A nanobody against nucleoside 2-deoxyribosyltransferase

The starting design is a 120-residue nanobody that sits along a helix of nucleoside 2-deoxyribosyltransferase from Pseudomonadota, touching it with its framework and all three binding loops, CDR1 to CDR3. Every structure and every change in binding described here comes from computation, not measurement.

Target sequence: MKKVYLAGPDVFRPDSHVWGKHLQALCQQQGLIGLYPLDNEIAPAATPQQTASAIAQANMRMIAQADGVVANLEPFRGAEPDSGTVFEVGVAVALGKPVWAYFPWAGDLRQQVAHDDQGHCTQGWLVEDFSLPRNLMLACQWQGYSPTVEAAISAMAKHLLGPSDKRN

Starting nanobody: QVKLQQSGGGLVQPGGSLRLSCAASESLLKDDVMGWYRQAPGNQRELVATIIKDGSTVYADSVKGRFTISRDNAKNTVYLQMNNLEPGDTAVYYCNLLEEIDDESLVNYWGQGTQVTVSS

The two are predicted to dock like this:
């Protein structure tokens, strides 16, 4: 059975455990196994840094086992998606694995990031103008995009399994 | 294997309430996930509510605040209380159990389905 890694800042949700089970149920409905990040499942090591290293290694191993990645790329703690999630997308792309992103549509980056008439943000840096909803390293590399996690999982299942009809 | 027996459902007017029940034939000892799905004609089956063994829940946005999933672990039964029903809630409702049989295998069980019709 095909496996998908469920990348996202979702592990930081107060209800992360049941949310993870909910996402796995959505995957199972589509004939996929959902791999949810192990951030809250790894027993603490001697130091917080060693705990973090163990989590990172376990999550990297899950990406390596996955046939694809469904990635929550909504803004997190600012205008950009979660950096850990972006890193995991980059790993999946480098491994030749399809990535299906999801986030609420909010226009391209010029519509999302405030800028002056020269295209510069409040810090004076150029806002990219490629008519893309996310940074080009993400938007040019993903297999597709959907506005919701349910739609993204369904689309990834179709990509990995071929057409699935309504009788399932 | 586990069998899921549903009860409840029927025809109600908008604003009405229904309660669905789903009893599992066996005691569930592992970390399992139970939920309710619905399927309207011509649509894919939609997950509307999830509950885990400790009673924690997740709801689809479309039913949040109107539906309540609950679980009686002693009776191996899951319930769906549906309040303030709308015509868009008309569907066949399916109980689901996703059971972990080992660390890498999940088994999916479905109830027989029950019709809920919200019509004036």
């Amino acid at each position: 059975m095909k496996k998908v890694y469920l990348a996202g800042p979702d592990v930081f949700r107060p209800d992360s455990h049941v949310w993870g089970k909910h996402l796995q149920a959505l995957c199972q409905q589509q004939g996929l196994i959902g791999l949810y990040p192990l951030d809250n499942e790894i027993a603490p090591a001697a130091t917080p840094q060693q705990t973090a290293s163990a989590i990172a290694q376990a999550n990297m191993r899950m990406i390596a086992q996955a046939d694809g990645v469904v990635a929550n790329l909504e803004p997190f703690r600012g205008a950009e998606p979660d950096s850990g999630t972006v890193f995991e997308v980059g790993v999946a792309v480098a491994l030749g694995k399809p990535v299906w992103a999801y986030f609420p549509w909010a226009g391209d980056l010029r519509q999302q990031v405030a800028h002056d008439d020269q295209g510069h943000c409040t810090q004076g840096w150029l806002v990219e103008d490629f008519s893309l909803p996310r940074n080009l390293m993400l938007a040019c590399q993903w297999q597709g995009y959907s506005p919701t996690v349910e739609a993204a999982i369904s689309a990834m299942a179709k990509h990995l399994l071929g057409p699935s009809d309504k009788r399932n | 294997q586990v069998k899921l027996q549903q009860s409840g459902g029927g025809l109600v007017q908008p604003g009405g309430s229904l309660r669905l029940s789903c009893a599992a034939s066996e005691s569930l000892l592992k970390d399992d996930v139970m939920g309710w799905y619905r399927q309207a004609p011509g649509n894919q089956r939609e997950l509307v509510a999830t509950i885990i063994k400790d009673g924690s829940t997740v709801y689809a946005d479309s039913v949040k605040g109107r539906f309540t999933i609950s679980r009686d672990n002693a009776k191996n039964t899951v319930y769906l209380q549906m309040n303030n029903l709308e015509p868009g809630d008309t569907a066949v409702y399916y109980c689901n159990l996703l059971e972990e049989i080992d660390d890498e295998s999940l088994v999916n069980y479905w109830g027989q389905g029950t019709q809920v019709t919200v019509s004036s």

Numbering runs sequentially along each chain and follows no antibody scheme. In CDR1, Asp31 forms a salt bridge with target Lys21, and Val33 rests against the same lysine. In CDR2, Thr50 hydrogen-bonds to target His22, while Ile52, Ser56 and Val58 gather around target Val18. Framework Leu47 covers target His22 and Leu26, and Tyr37 and the backbone of Arg45 meet target Gln29. From CDR3, Leu98 and Asn108 reach target Gln28. This nanobody is the first baseline, the best design so far, on which each new design is built and against which it is judged.

The first design has arginine in place of Lys53, and predicted affinity falls sharply. This CDR2 lysine has no lasting contact with the target, and the variant cannot be placed reliably, so the contacts offer no explanation.

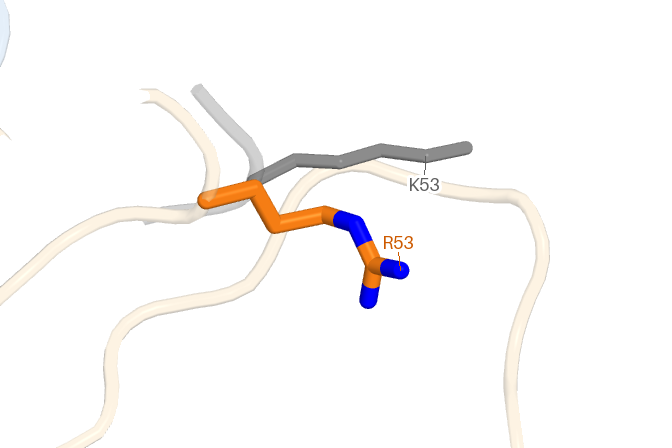
Arginine in place of Lys53, with the old side chain gray and the new one orange; target residues, blue in these close-ups, are too distant to appear here. Only one of the repeated predictions is pictured each time, with dashes for its possible hydrogen bonds; the text counts only contacts that most of the models share.

Histidine in place of Asp31, with glutamine in place of Val33, is expected to reduce affinity greatly. Both original CDR1 residues engage target Lys21, and no dependable binding geometry emerges without them. Either the lost negative charge or the added polarity beside the lysine's hydrocarbon stem could be responsible.

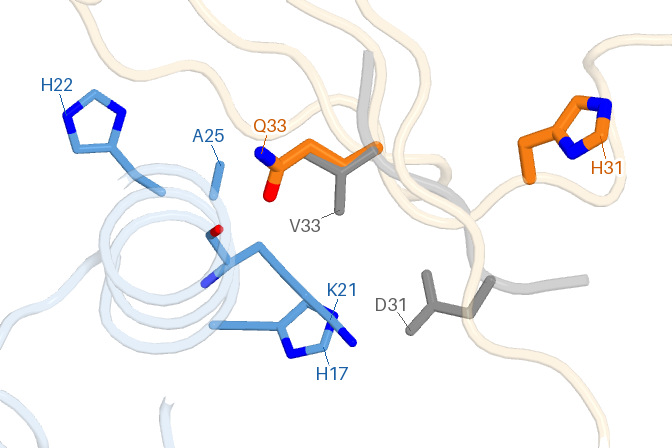
His31 and Gln33 laid onto the baseline pose, with target His17, Lys21, His22 and Ala25.

With asparagine in place of Asp31 and proline in place of Leu98, the predicted effect is negative. The new pose is uncertain. Asparagine cannot keep the salt bridge to target Lys21, and proline may bend CDR3 where leucine lies against target Ala25 and Gln28.

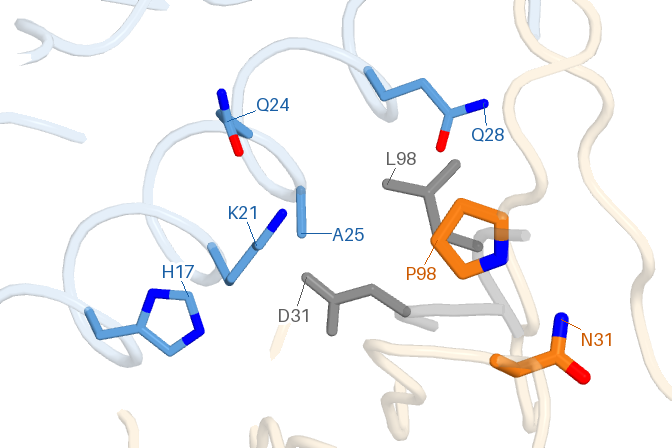
Asn31 and Pro98 with target His17, Lys21, Gln24, Ala25 and Gln28.

Leucine in place of Thr50 and tyrosine in place of Val58 bring a steep fall in predicted affinity. Leucine lacks the hydroxyl that bonds to target His22, and tyrosine may be too large for valine's place against target Val18, Trp19 and His22. With no trustworthy pose, both remain inferences.

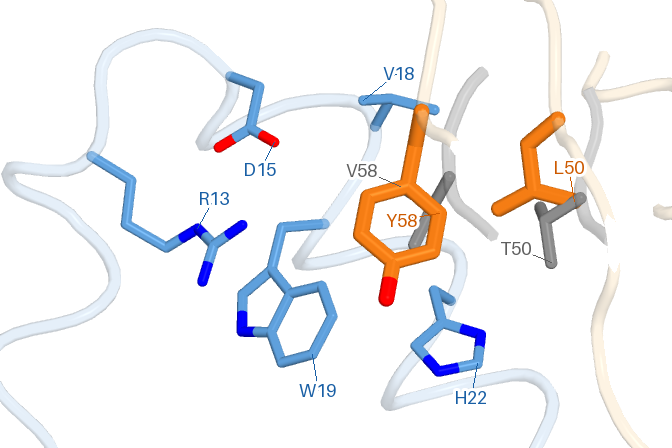
Leu50 and Tyr58 with target Arg13, Asp15, Val18, Trp19 and His22.

For aspartate in place of Val33, the predicted effect is strongly negative. An acid near target Lys21 might seem attractive, but the variant finds no convincing fit. Valine's nonpolar contact with the lysine probably matters more than another charge here.

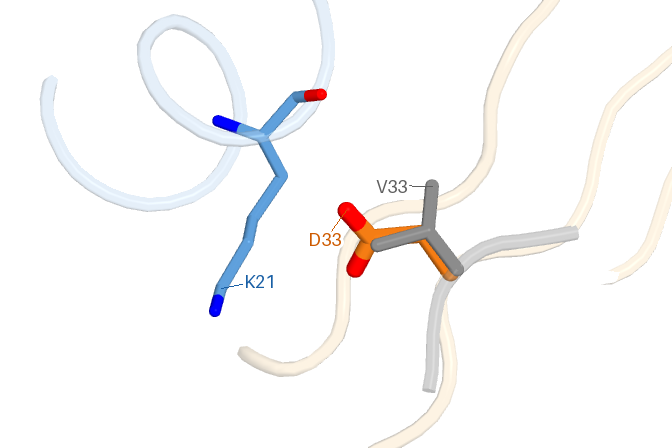
Asp33 laid onto the baseline pose beside target Lys21.

Arginine in place of Thr57 and tyrosine in place of Leu106 are together expected to reduce affinity markedly. In the baseline, Thr57 of CDR2 only grazes target Val18, as Leu106 of CDR3 does target Gln28. Such faint contacts explain little, and the variant's placement is unresolved.

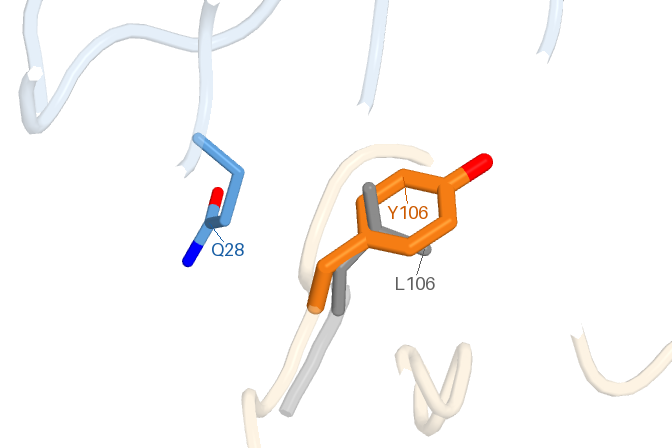
Tyr106 laid onto the baseline pose near target Gln28.

With methionine in place of Val58, predicted affinity drops steeply. No reliable pose results, although methionine is also nonpolar. This suggests that the surface formed by target Val18, Trp19 and His22 leaves room only for a compact side chain.

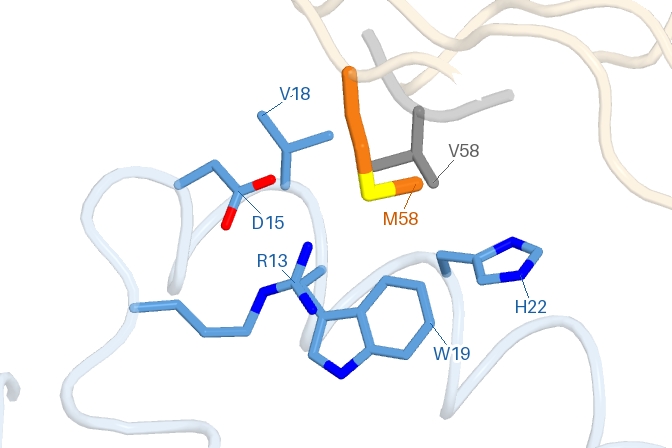
Met58 with target Arg13, Asp15, Val18, Trp19 and His22.

Asparagine in place of Asp31, this time alone, has a strongly negative predicted effect. The amide keeps aspartate's size but lacks the charge that pairs with target Lys21. The variant's geometry is doubtful, but the result suggests that this baseline depends on the salt bridge.

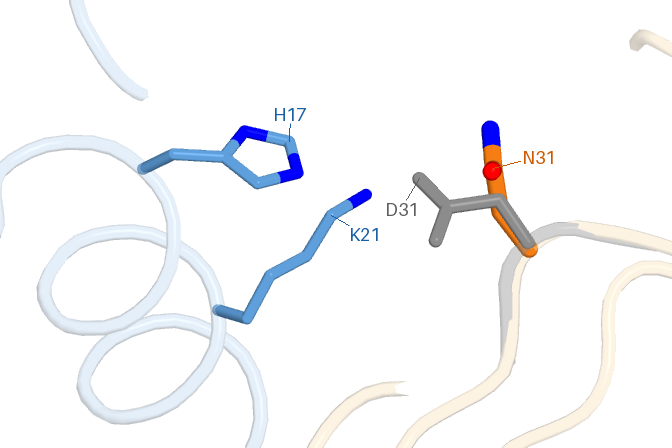
Asn31 laid onto the baseline pose with target His17 and Lys21.

Proline in place of Val107 is expected to enhance affinity greatly. Neither residue holds a steady contact with the target, so the cause is probably indirect: proline restricts the backbone and may settle CDR3 into a useful shape. In this design the neighboring Leu106 lies against target Met1, Gln28 and Ile33, and Asn108 hydrogen-bonds to target Gln28. It becomes the baseline.

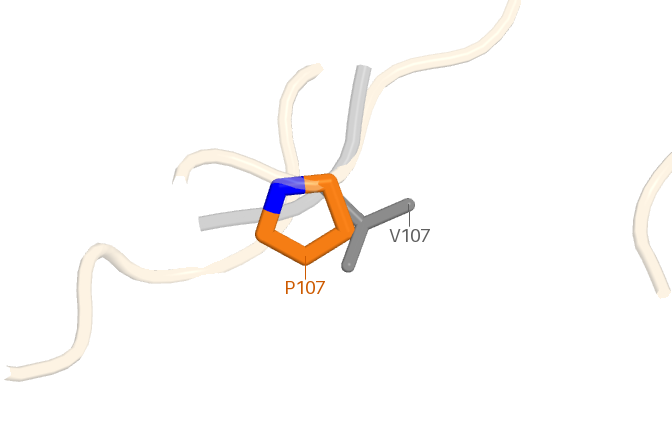
Proline in place of Val107, with no target residue near enough to be drawn.

With valine in place of Ile52, predicted affinity falls a long way. Both side chains touch target Val18 and Lys21 from CDR2, so no lost partner accounts for it. Valine, one carbon smaller, may fill the space less snugly.

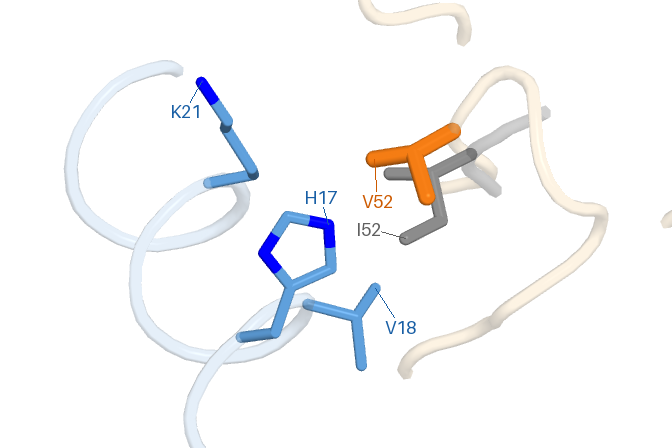
Val52 with target His17, Val18 and Lys21.

Tryptophan in place of Leu106 and leucine in place of Asn108 have a large negative predicted effect. The complex becomes poorly defined. Leucine's side chain cannot reproduce asparagine's hydrogen bond to target Gln28, and tryptophan may not fit against target Met1, Gln28 and Ile33, but the two effects cannot be separated.

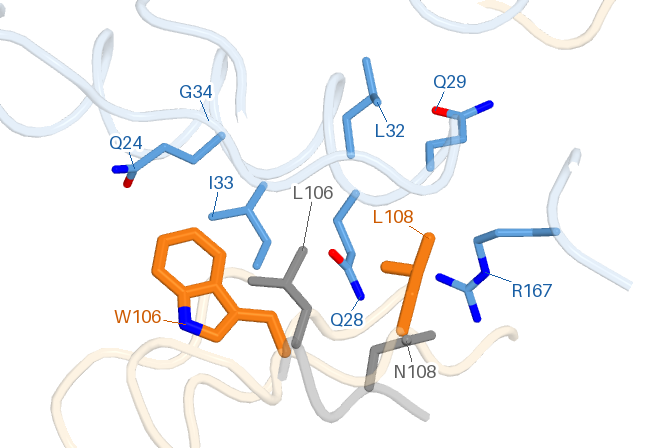
Trp106 and Leu108 with target residues including Gln24, Gln28, Gln29 and Ile33.

Isoleucine in place of Thr57 is expected to reduce affinity severely. Threonine merely brushes target Val18, and the variant has no credible pose, so the cause is unclear. Extra bulk may disturb this part of CDR2.

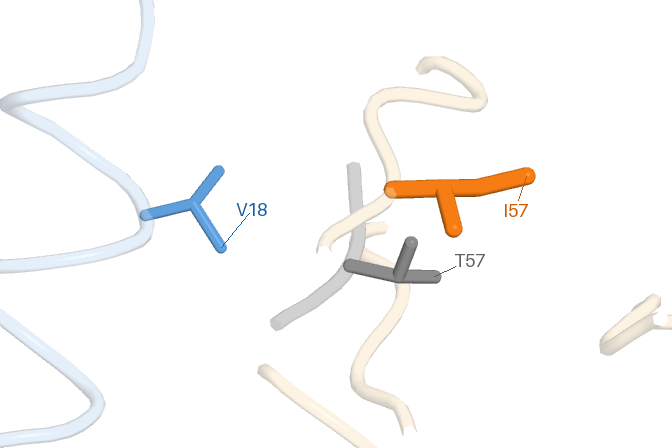
Ile57 near target Val18.

With tryptophan in place of Leu98, predicted affinity falls. This CDR3 position shifts its contacts from target Ala25 and Gln28 to Gln24 and Ala25, and nanobody Tyr37 gains a hydrogen bond to the backbone of target Ala25. The new bond apparently does not make up for losing leucine's fit.

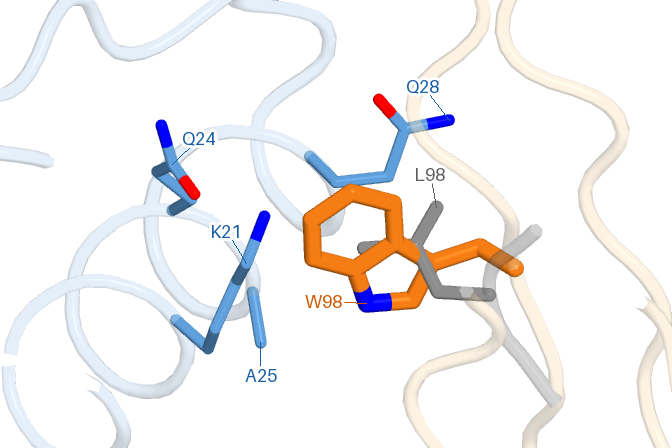
Trp98 with target Lys21, Gln24, Ala25 and Gln28.

For alanine in place of Thr50, the predicted effect is heavily negative. Threonine both touches and hydrogen-bonds to target His22, whereas alanine has less surface and no hydroxyl. The variant cannot be positioned with confidence, but this result and the earlier Leu50 design both fit a need for that hydrogen bond.

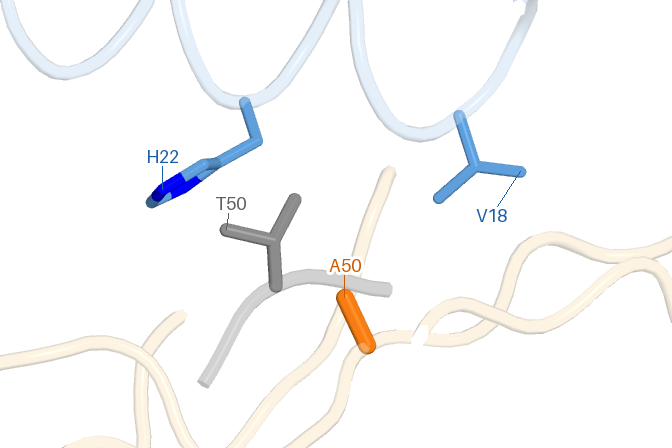
Ala50 with target Val18 and His22.

With alanine in place of Val58 and threonine in place of Leu106, predicted affinity rises. Alanine still meets target Val18, Trp19 and His22, consistent with a preference for small residues there. Thr106 gives up leucine's contacts, while nanobody Glu104 takes over those with target Met1 and Ile33. Neither substitution can be credited alone, and both join Pro107 in the baseline.

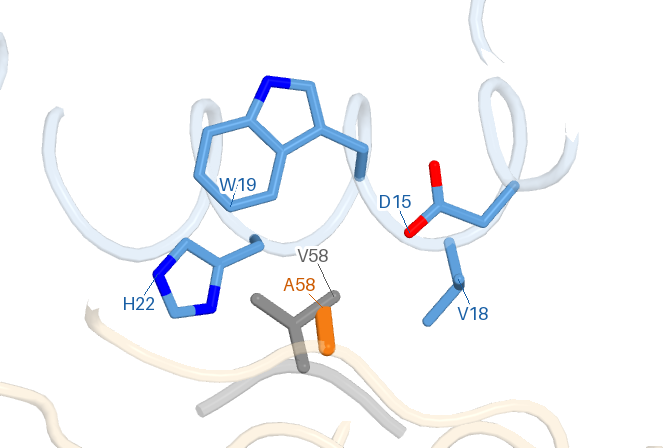
Ala58 with target Asp15, Val18, Trp19 and His22.

Alanine in place of Thr57 and arginine in place of Glu99 have a positive predicted effect. Position 57 still only skims target Val18, position 99 in CDR3 has no stable target contact before or after, and nanobody Glu104 loses touch with target Met1. The contacts do not explain the gain, though the charge reversal could alter the loop's shape. Both substitutions enter the baseline.

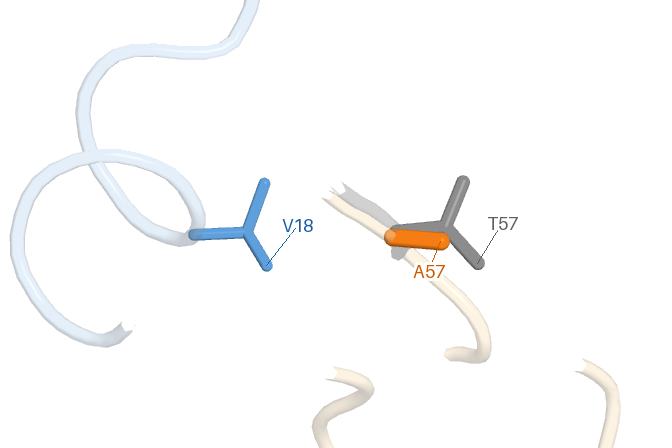
Ala57 near target Val18.

Valine in place of Thr50, with serine in place of Ala57, is expected to reduce affinity greatly. No clear pose remains. Valine has threonine's shape but cannot hydrogen-bond to target His22, which again points to the hydroxyl, although serine, at the edge of target Val18, may contribute. The baseline is unchanged.

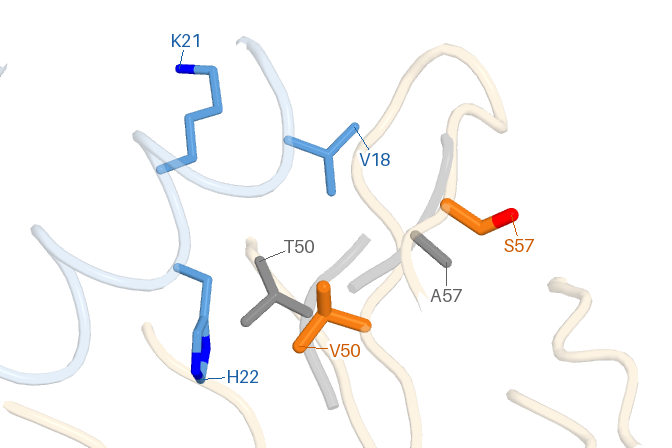
Val50 and Ser57 with target Val18, Lys21 and His22.

The best design overall carries Ala57, Ala58, Arg99, Thr106 and Pro107. Its predicted affinity is far above that of the start, and its interface is modelled with confidence.

Final nanobody: QVKLQQSGGGLVQPGGSLRLSCAASESLLKDDVMGWYRQAPGNQRELVATIIKDGSAAYADSVKGRFTISRDNAKNTVYLQMNNLEPGDTAVYYCNLLREIDDESTPNYWGQGTQVTVSS

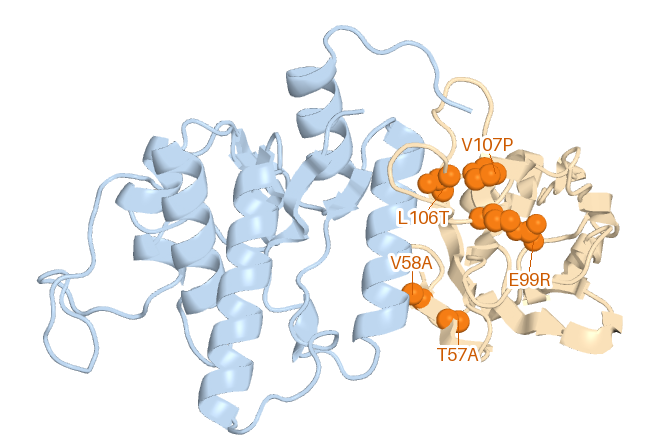
The final complex, with the target pale blue, the nanobody pale orange and side chains that differ from the start as orange spheres.

The predictions favor a binder that fits closely along the target helix from Val18 to Gln29. Around target Val18 and His22, they favor threonine's hydroxyl at nanobody position 50, isoleucine at 52 and small side chains at 57 and 58, supported by Leu47 and Ser56. Farther along, Leu98 suits target Ala25 and Gln28, while Tyr37 and Arg45, never varied, hold target Gln29.

Target Lys21 appears to need both a nonpolar neighbor, Val33, and an acidic partner. That partner is nanobody Asp31 at the start and Glu100 in the final complex. Proline at 107 is favored despite having no steady contact, probably through loop shape. Nanobody Lys64 ends up near the like-charged target Arg13, a possible repulsion that remains untested.

The predictions argue against removing the hydroxyl at 50, shortening 52, adding bulk at 57, 58 or 98, placing an acid at 33, or leaving target Lys21 without a countercharge.